Designing a minibinder against a small acid-soluble spore protein

The surface the binder covers is a stretch of neighboring helices, rich in glutamate, with valine, leucine and isoleucine side chains lying among the charges. It belongs to the small acid-soluble spore protein (thioredoxin-like protein) of Natranaerovirga. The binder, 82 residues long, lays its first and third helices against it.

Target sequence: MSRKEKVQKENTRRVEQLEHLVEAHTRTERHLEQYSNIAAEDQKQHAKELQRKRENQIHNLEHILVTGQHNNEFDE

Starting binder: DERDKLRRIIPALADLAEYLLRRASSPEDREELERLRSALRAIAIIDNAIEALKQIVEVRRALRGVIRRIRRRRRRRERRRR

Structure prediction before any mutation:
């Protein structure tokens, strides 16, 4: 497999991961808005923590894909 | 292929924007949400994957801003009840 093919394959995986993260993040955001006045405070805090972690992961993937900074030449 | 996968993100963001639009009471938030819905429709026809992603990043940032404002208003209302 060529170096270009490895980079392209890695980017395809990153886009798939981004799609899944954005869908999960979006669904949870909608849930938080829908049940914000009913849900227990500890449940809301747990969900907000999860959303922060997802936001960080999403931001990293967006940055890599937009800037082209994927210097990892290893394909595990 | 990357463009096709990026296009799958658009329905998720559009659903969120529509949900928020139905619940937003602020005219400014409603105006922003309508702008973001229009932007998502425009992104759907962008052929260049990187350009589409850049626009998706901006829409996501704006949606998070709207959500933060909605949450801030909700917290203020709860404090005023005391």
């Amino acid at each position: 497999m060529s170096r270009k093919e490895k980079v392209q394959k890695e980017n395809t995986r990153r886009v798939e991961q981004l799609e899944h993260l954005v869908e999960a993040h979006t669904r949870t955001e909608r849930h938080l808005e829908q049940y914000s006045n009913i849900a227990a405070e500890d449940q809301k805090q747990h969900a907000k923590e999860l959303q922060r972690k997802r936001e960080n992961q999403i931001h990293n993937l967006e940055h890599i894909l937009v800037t082209g900074q994927h210097n990892n030449e290893f394909d595990e | 292929d990357e463009r096709d996968k990026l296009r799958r993100i658009i329905p998720a963001l559009a659903d969120l924007a529509e949900y928020l639009l139905r619940r937003a009471s602020s005219p400014e938030d409603r105006e922003e949400l309508e702008r973001l819905r229009s932007a998502l429709r425009a992104i759907a026809i962008i052929d260049n994957a990187i350009e589409a992603l850049k626009q998706i990043v901006e829409v996501r940032r704006a949606l998070r801003g709207v959500i933060r404002r909605i949450r801030r208003r909700r917290r203020r209302r709860e404090r005023r009840r005391r």

Every structure and outcome here is computed, so a verdict on binding describes the quality of a modelled interface that no experiment has tested. Each round makes its swaps in the working design, the best one so far, and is judged against it.

1. What happens when R71→H shortens a side chain late in the binder's third helix? Result: The variant is a poorer predicted binder and is set aside. R71 forms salt bridges with target E29 and E33, whereas the histidine version cannot be placed reliably. Histidine has less reach and is mostly uncharged, which may matter in this design.

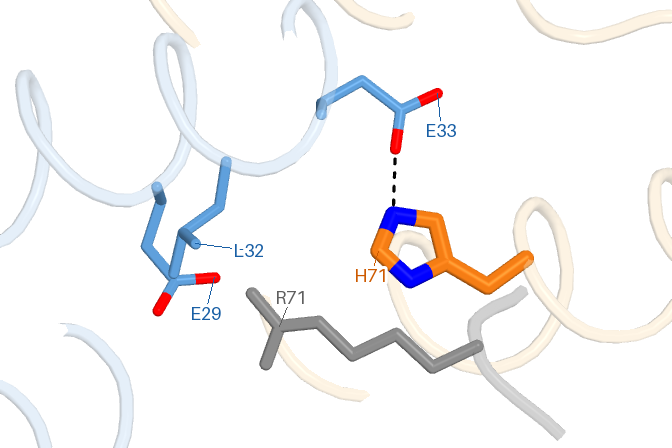
R71→H beside target E29, L32 and E33, with the old side chain gray, the new one orange and target residues blue. Dashes in these pictures mark polar contacts in a single prediction; only those that persist from model to model count as bonds in the text.

2. How does the binder respond to L16→S in helix 1 together with R74→Y in helix 3? Result: The calculation strongly disfavors the pair. L16 rests against target T26 and R30, while R74 makes a salt bridge to target E33 and a hydrogen bond to S36. No dependable arrangement emerges for the variant. Lost nonpolar bulk, lost charge or both could be responsible.

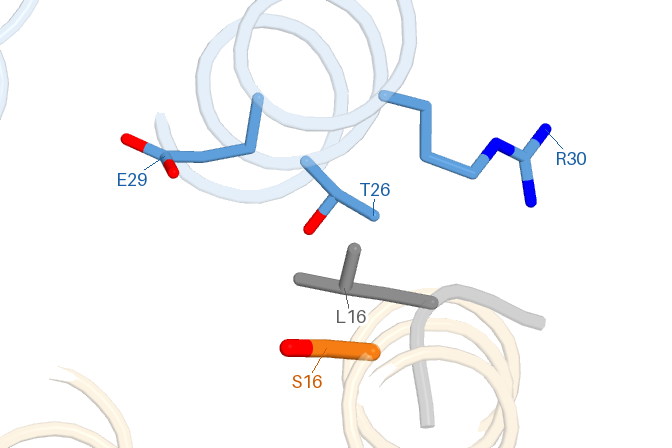
L16→S with target T26, E29 and R30.

3. What about K5→W and L6→M, neighbors early in helix 1? Result: This is a poorer predicted binder. K5 lies along target T12, V15 and E16, pairing its charge with E16, and binder L6 also meets V15. Tryptophan cannot supply that salt bridge, a possible cost, but the variant's placement is too uncertain to show what either new residue does.

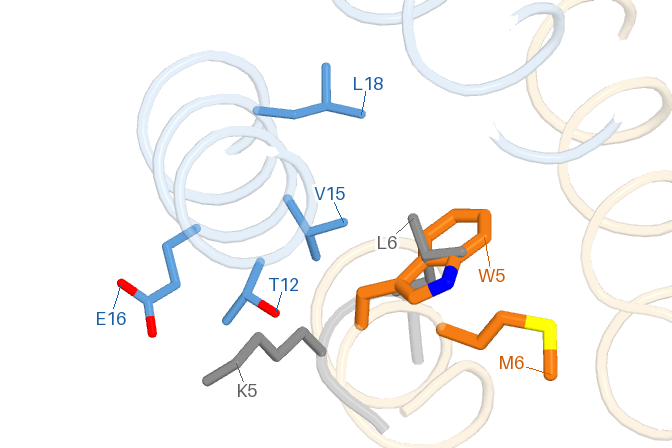
K5→W and L6→M with target T12, V15, E16 and L18.

4. Suppose helices 1 and 3 each receive an asparagine, through L20→N and I70→N? Result: The variant is a far poorer predicted binder, so the starting design stays. Both original residues only graze target E33, and the new complex has no trustworthy geometry. Target contacts do not explain so large a loss. Perhaps asparagine, polar and poor at forming helices, unsettles the binder's own fold.

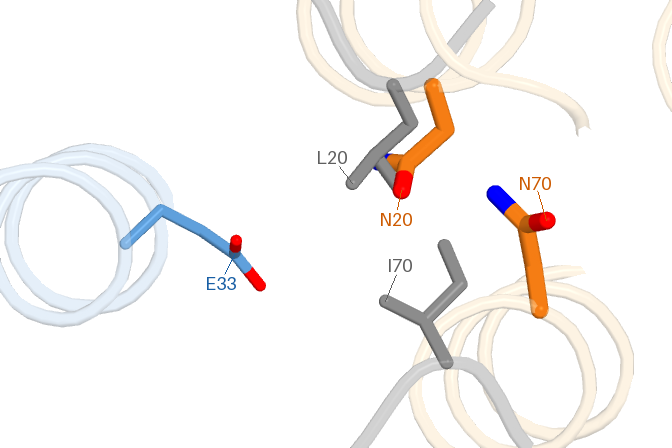
L20→N and I70→N with target E33.

5. What follows from E2→Y and R22→A, at opposite ends of helix 1? Result: Predicted binding is about the same, and neither swap is kept. E2 touches target V15; tyrosine retains that contact, adds target N11 and hydrogen-bonds to Q69. Alanine removes a positive charge close to target R30 and makes no lasting contact itself. Both changes look helpful, yet together they bring no clear gain.

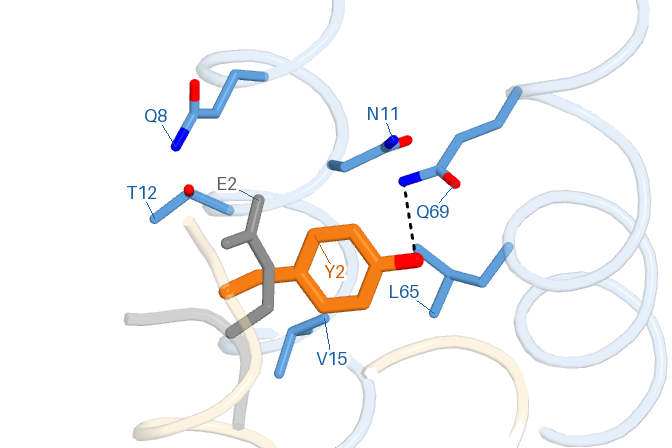
E2→Y with target N11, V15 and Q69.

6. And if E2→T is made alone, at the start of helix 1? Result: The calculation favors it, and it becomes the working design. Threonine keeps glutamate's contact with target V15 and adds F74, although binder K5 loses touch with target T12. A small neutral residue may fit this spot better. Charge removal is an incomplete explanation, since the tyrosine variant removes the same charge.

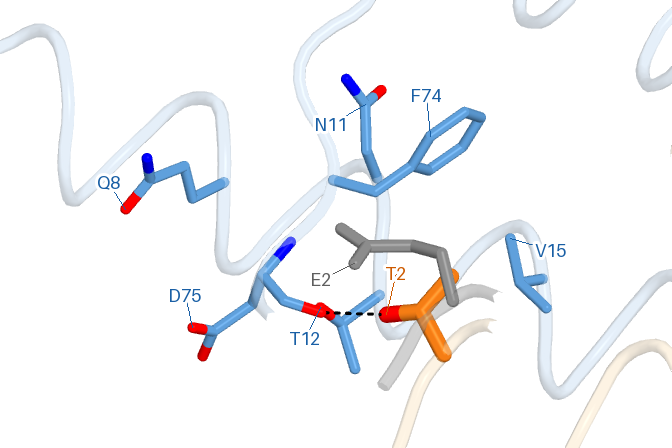
E2→T with target T12, V15 and F74.

7. What do Y19→L in helix 1 and R64→H in helix 3 do together? Result: They give a far better predicted binder, and both are carried forward. Y19 lies against target R30, E33 and Q34, while leucine covers E29, R30 and E33. Histidine stays against target E55, with a hydrogen bond replacing arginine's salt bridge. Elsewhere, binder K5, L13 and R23 gain contact with target T12, V22 and E33, respectively; binder T2 leaves target V15, and binder A12 and L16 leave target T26. The smaller side chains may let the helices settle more comfortably, but neither swap can take the credit alone.

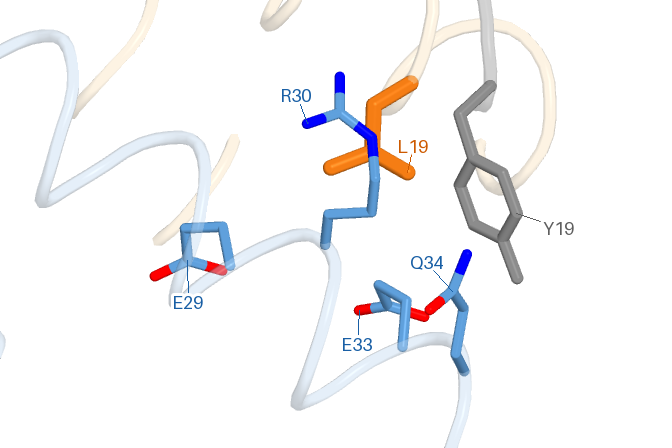
Y19→L with target E29, R30, E33 and Q34.

8. Where do L6→F in helix 1 and R60→Q in helix 3 lead? Result: The pair is heavily disfavored by the calculation. L6 sits on target V15, but phenylalanine only brushes E19. R60 forms salt bridges with target E55 and E62 and leans on I58, whereas glutamine merely skims V22, H25, E55 and I58. The binder shifts, its R8 moving from target E19 to E23. Losing a charged anchor is a plausible cause, though the bulkier ring may contribute.

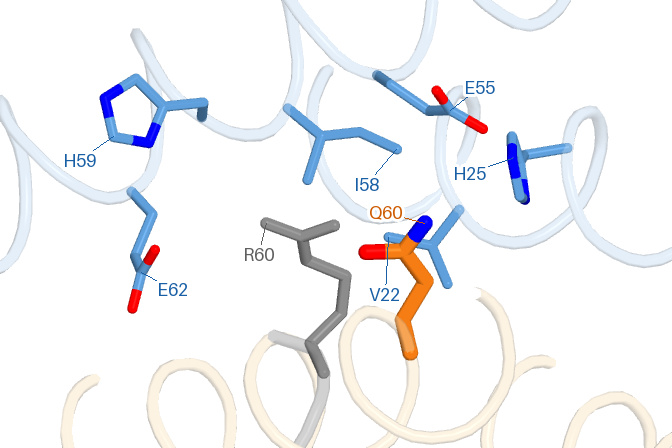
R60→Q with target V22, H25, E55, I58 and E62.

9. How does helix 3 fare with tyrosines a turn apart, R60→Y and H64→Y? Result: A much poorer predicted binder comes out, with no reliable placement on the target. The swaps remove the arginine that pairs with target E55 and E62 and the histidine that hydrogen-bonds to E55. Large neutral rings probably suit this acidic patch less well.

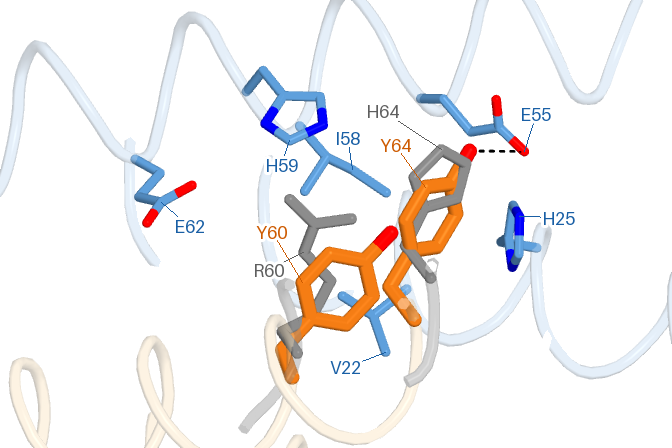
R60→Y and H64→Y with target H25, E55, I58 and E62.

10. What if helix 1 takes on acidic residues, K5→D and L13→E? Result: The calculation disfavors this by a wide margin. K5 touches target T12 and forms a salt bridge with E16, and binder L13 rests on target V22. The variant's contacts cannot be established. In the old arrangement, aspartate would face a like charge and glutamate a nonpolar side chain, either of which could be costly.

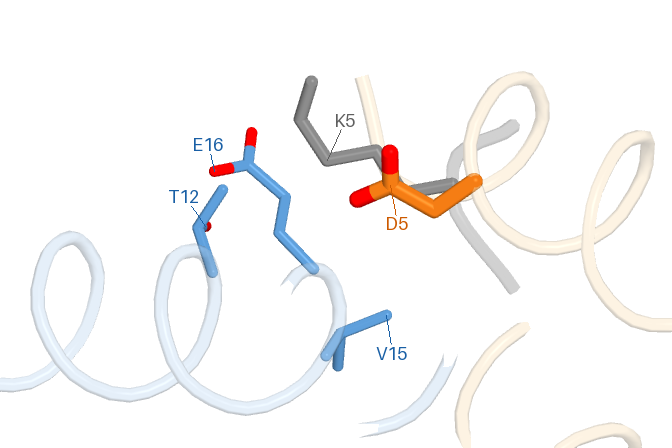
K5→D with target T12, V15 and E16, the variant superimposed on the earlier design's pose.

11. What comes of I9→Y in helix 1 with V57→Y in helix 3? Result: The variant is a far poorer predicted binder, and the round 7 design stands. I9 nestles against target L18, E19 and V22; tyrosine keeps L18 and V22 and hydrogen-bonds to E62. At binder position 57, contact with target E62 extends to V66. Other contacts are traded, with binder L16 and L19 losing target E29 and E33, respectively. The contacts do not clearly explain the drop, though the rings may crowd the middle of the interface.

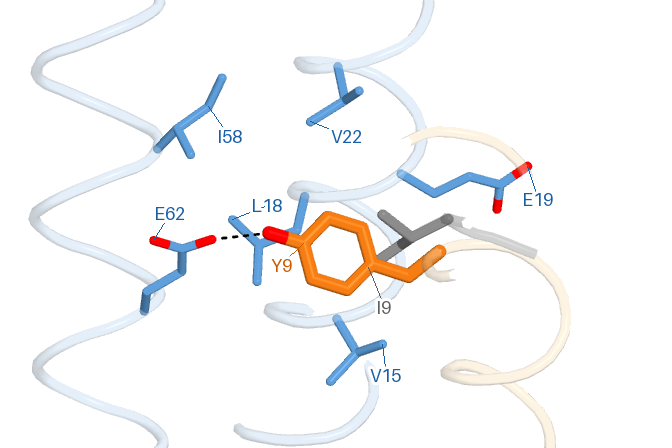
I9→Y with target L18, E19, V22 and E62.

12. How about larger side chains in helix 1, T2→M and A12→Y? Result: This is a better predicted binder and the new working design. T2, by now hydrogen-bonded to target T12 and touching F74, gives way to a methionine lying across N11, T12 and V15. Binder A12 meets target E23, and tyrosine reaches E19 as well. Binder R8 gains a salt bridge to target E19, and binder R61 settles against target H59 and E62. Broader coverage may explain the gain, which cannot be assigned to either swap.

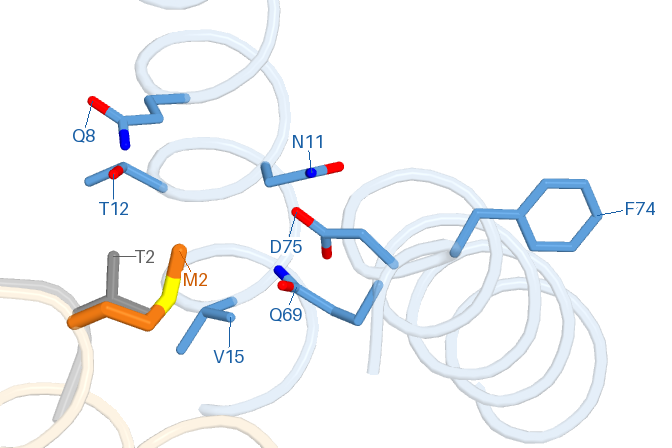
T2→M with target N11, T12, V15 and F74.

13. What does I67→E do on its own in helix 3? Result: The calculation has no real preference, so isoleucine stays. I67 rests against target E29. Glutamate hydrogen-bonds to target H25 but brings its negative charge close to E29, while binder Y12 gains a backbone hydrogen bond with target T26. The new bonds and the repulsion may roughly cancel.

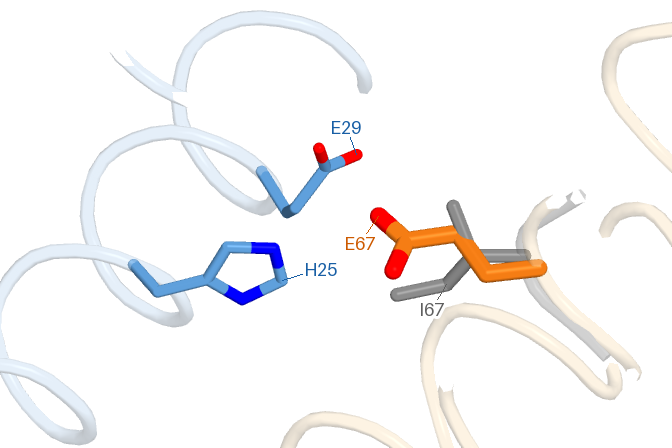
I67→E with target H25 and E29.

14. What happens when R23→I in helix 1 accompanies R71→H in helix 3? Result: Predicted binding is essentially unchanged, and the pair is not adopted. Isoleucine still touches target E33, without arginine's salt bridge, and histidine turns the salt bridge with target E29 into a hydrogen bond. R71→H alone is disfavored in round 1, so its cost appears to depend on the surrounding sequence.

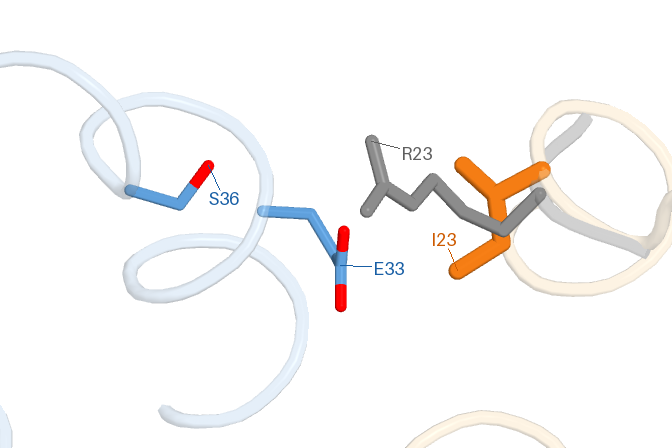
R23→I with target E33 and S36.

15. Suppose both helices are trimmed, with I9→V in the first and R74→N in the third? Result: The variant is about as good a predicted binder, and the working design stays. Valine meets target L18, E19 and V22 just as isoleucine does, suggesting that a compact branched residue is enough. Asparagine gives up the salt bridge to target E33 and finds no regular partner. Gains and losses around binder Y12, R60, R61 and H64 may balance out.

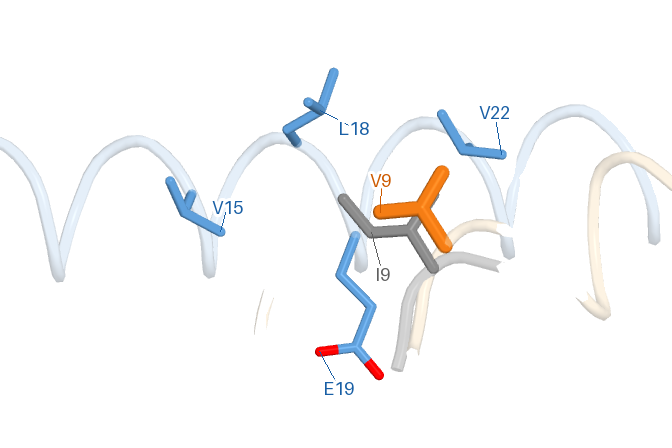
I9→V with target V15, L18, E19 and V22.

16. And if R23→I is paired with R71→N? Result: The calculation neither favors nor disfavors the pair, and it is not kept. Isoleucine again stays against target E33 without a salt bridge. Asparagine loses arginine's hold on target E29, and binder R8 loses its salt bridge to target E19. These charge pairs seem dispensable in this design.

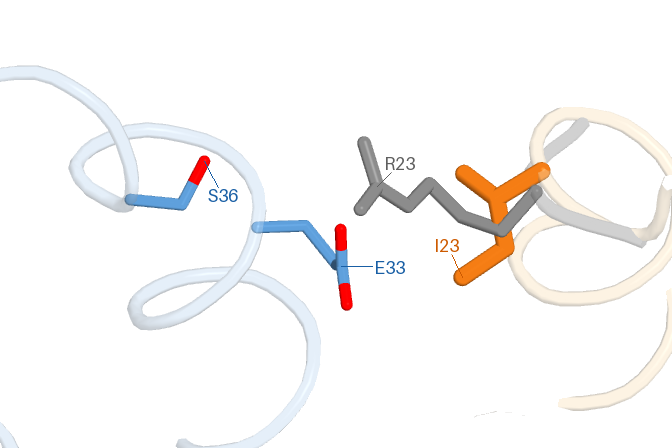
R23→I beside target E33 and S36.

17. What is the effect of L19→Y in helix 1 with R60→K in helix 3? Result: The combination is strongly disfavored by the calculation and is dropped. L19 covers target E29, R30 and E33, and binder R60 links target E55 and E62 while touching I58. The variant has no convincing position on the target. Lysine keeps the charge but may miss the spread of arginine's hydrogen bonds; the returning tyrosine could equally be responsible.

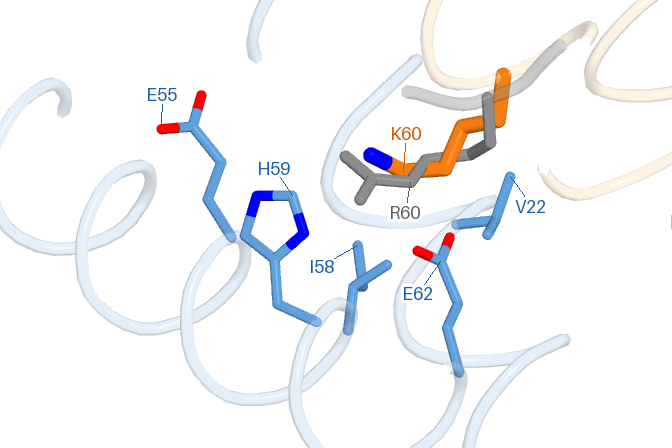
R60→K with target E55, I58 and E62.

The best design overall is the one from round 12, a far better predicted binder than the start, with a confidently modelled interface. It carries E2→M (by way of threonine), A12→Y, Y19→L and R64→H.

Final binder: DMRDKLRRIIPYLADLAELLLRRASSPEDREELERLRSALRAIAIIDNAIEALKQIVEVRRALHGVIRRIRRRRRRRERRRR

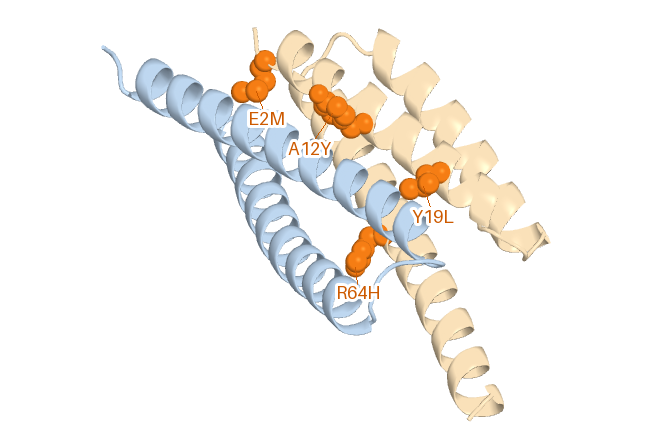
The whole final complex, with the target pale blue, the binder pale orange and side chains that differ from the start as orange spheres.

So what does this target want from a binder? Along helix 1, the predictions favor aliphatic side chains at binder positions 6, 9 and 13, facing target V15, L18 and V22, with either isoleucine or valine at 9. Beside them, binder K5 and R8 offer positive charge to target E16 and E19. Methionine at binder position 2 and tyrosine at 12 are favored together, as are leucine at 19 and histidine at 64.

Along helix 3, the predictions favor keeping arginine at 60, between target E55 and E62: every variant replacing it fares far worse, although each also carries another swap. Binder R61 supports that acidic patch, and nonpolar L53 and V57 cover the area around target V66. The binder's arginines at 23, 71 and 74 look replaceable in the final design.

The predictions argue against tyrosines at binder positions 9 and 57 together, acids at 5 and 13, and asparagines at 20 and 70. They also disfavor the combinations that put an aromatic ring at 5 or 6, or serine at 16. Overall, they favor compact nonpolar packing in the middle of the interface, flanked by well-placed positive charges that meet the target's glutamates.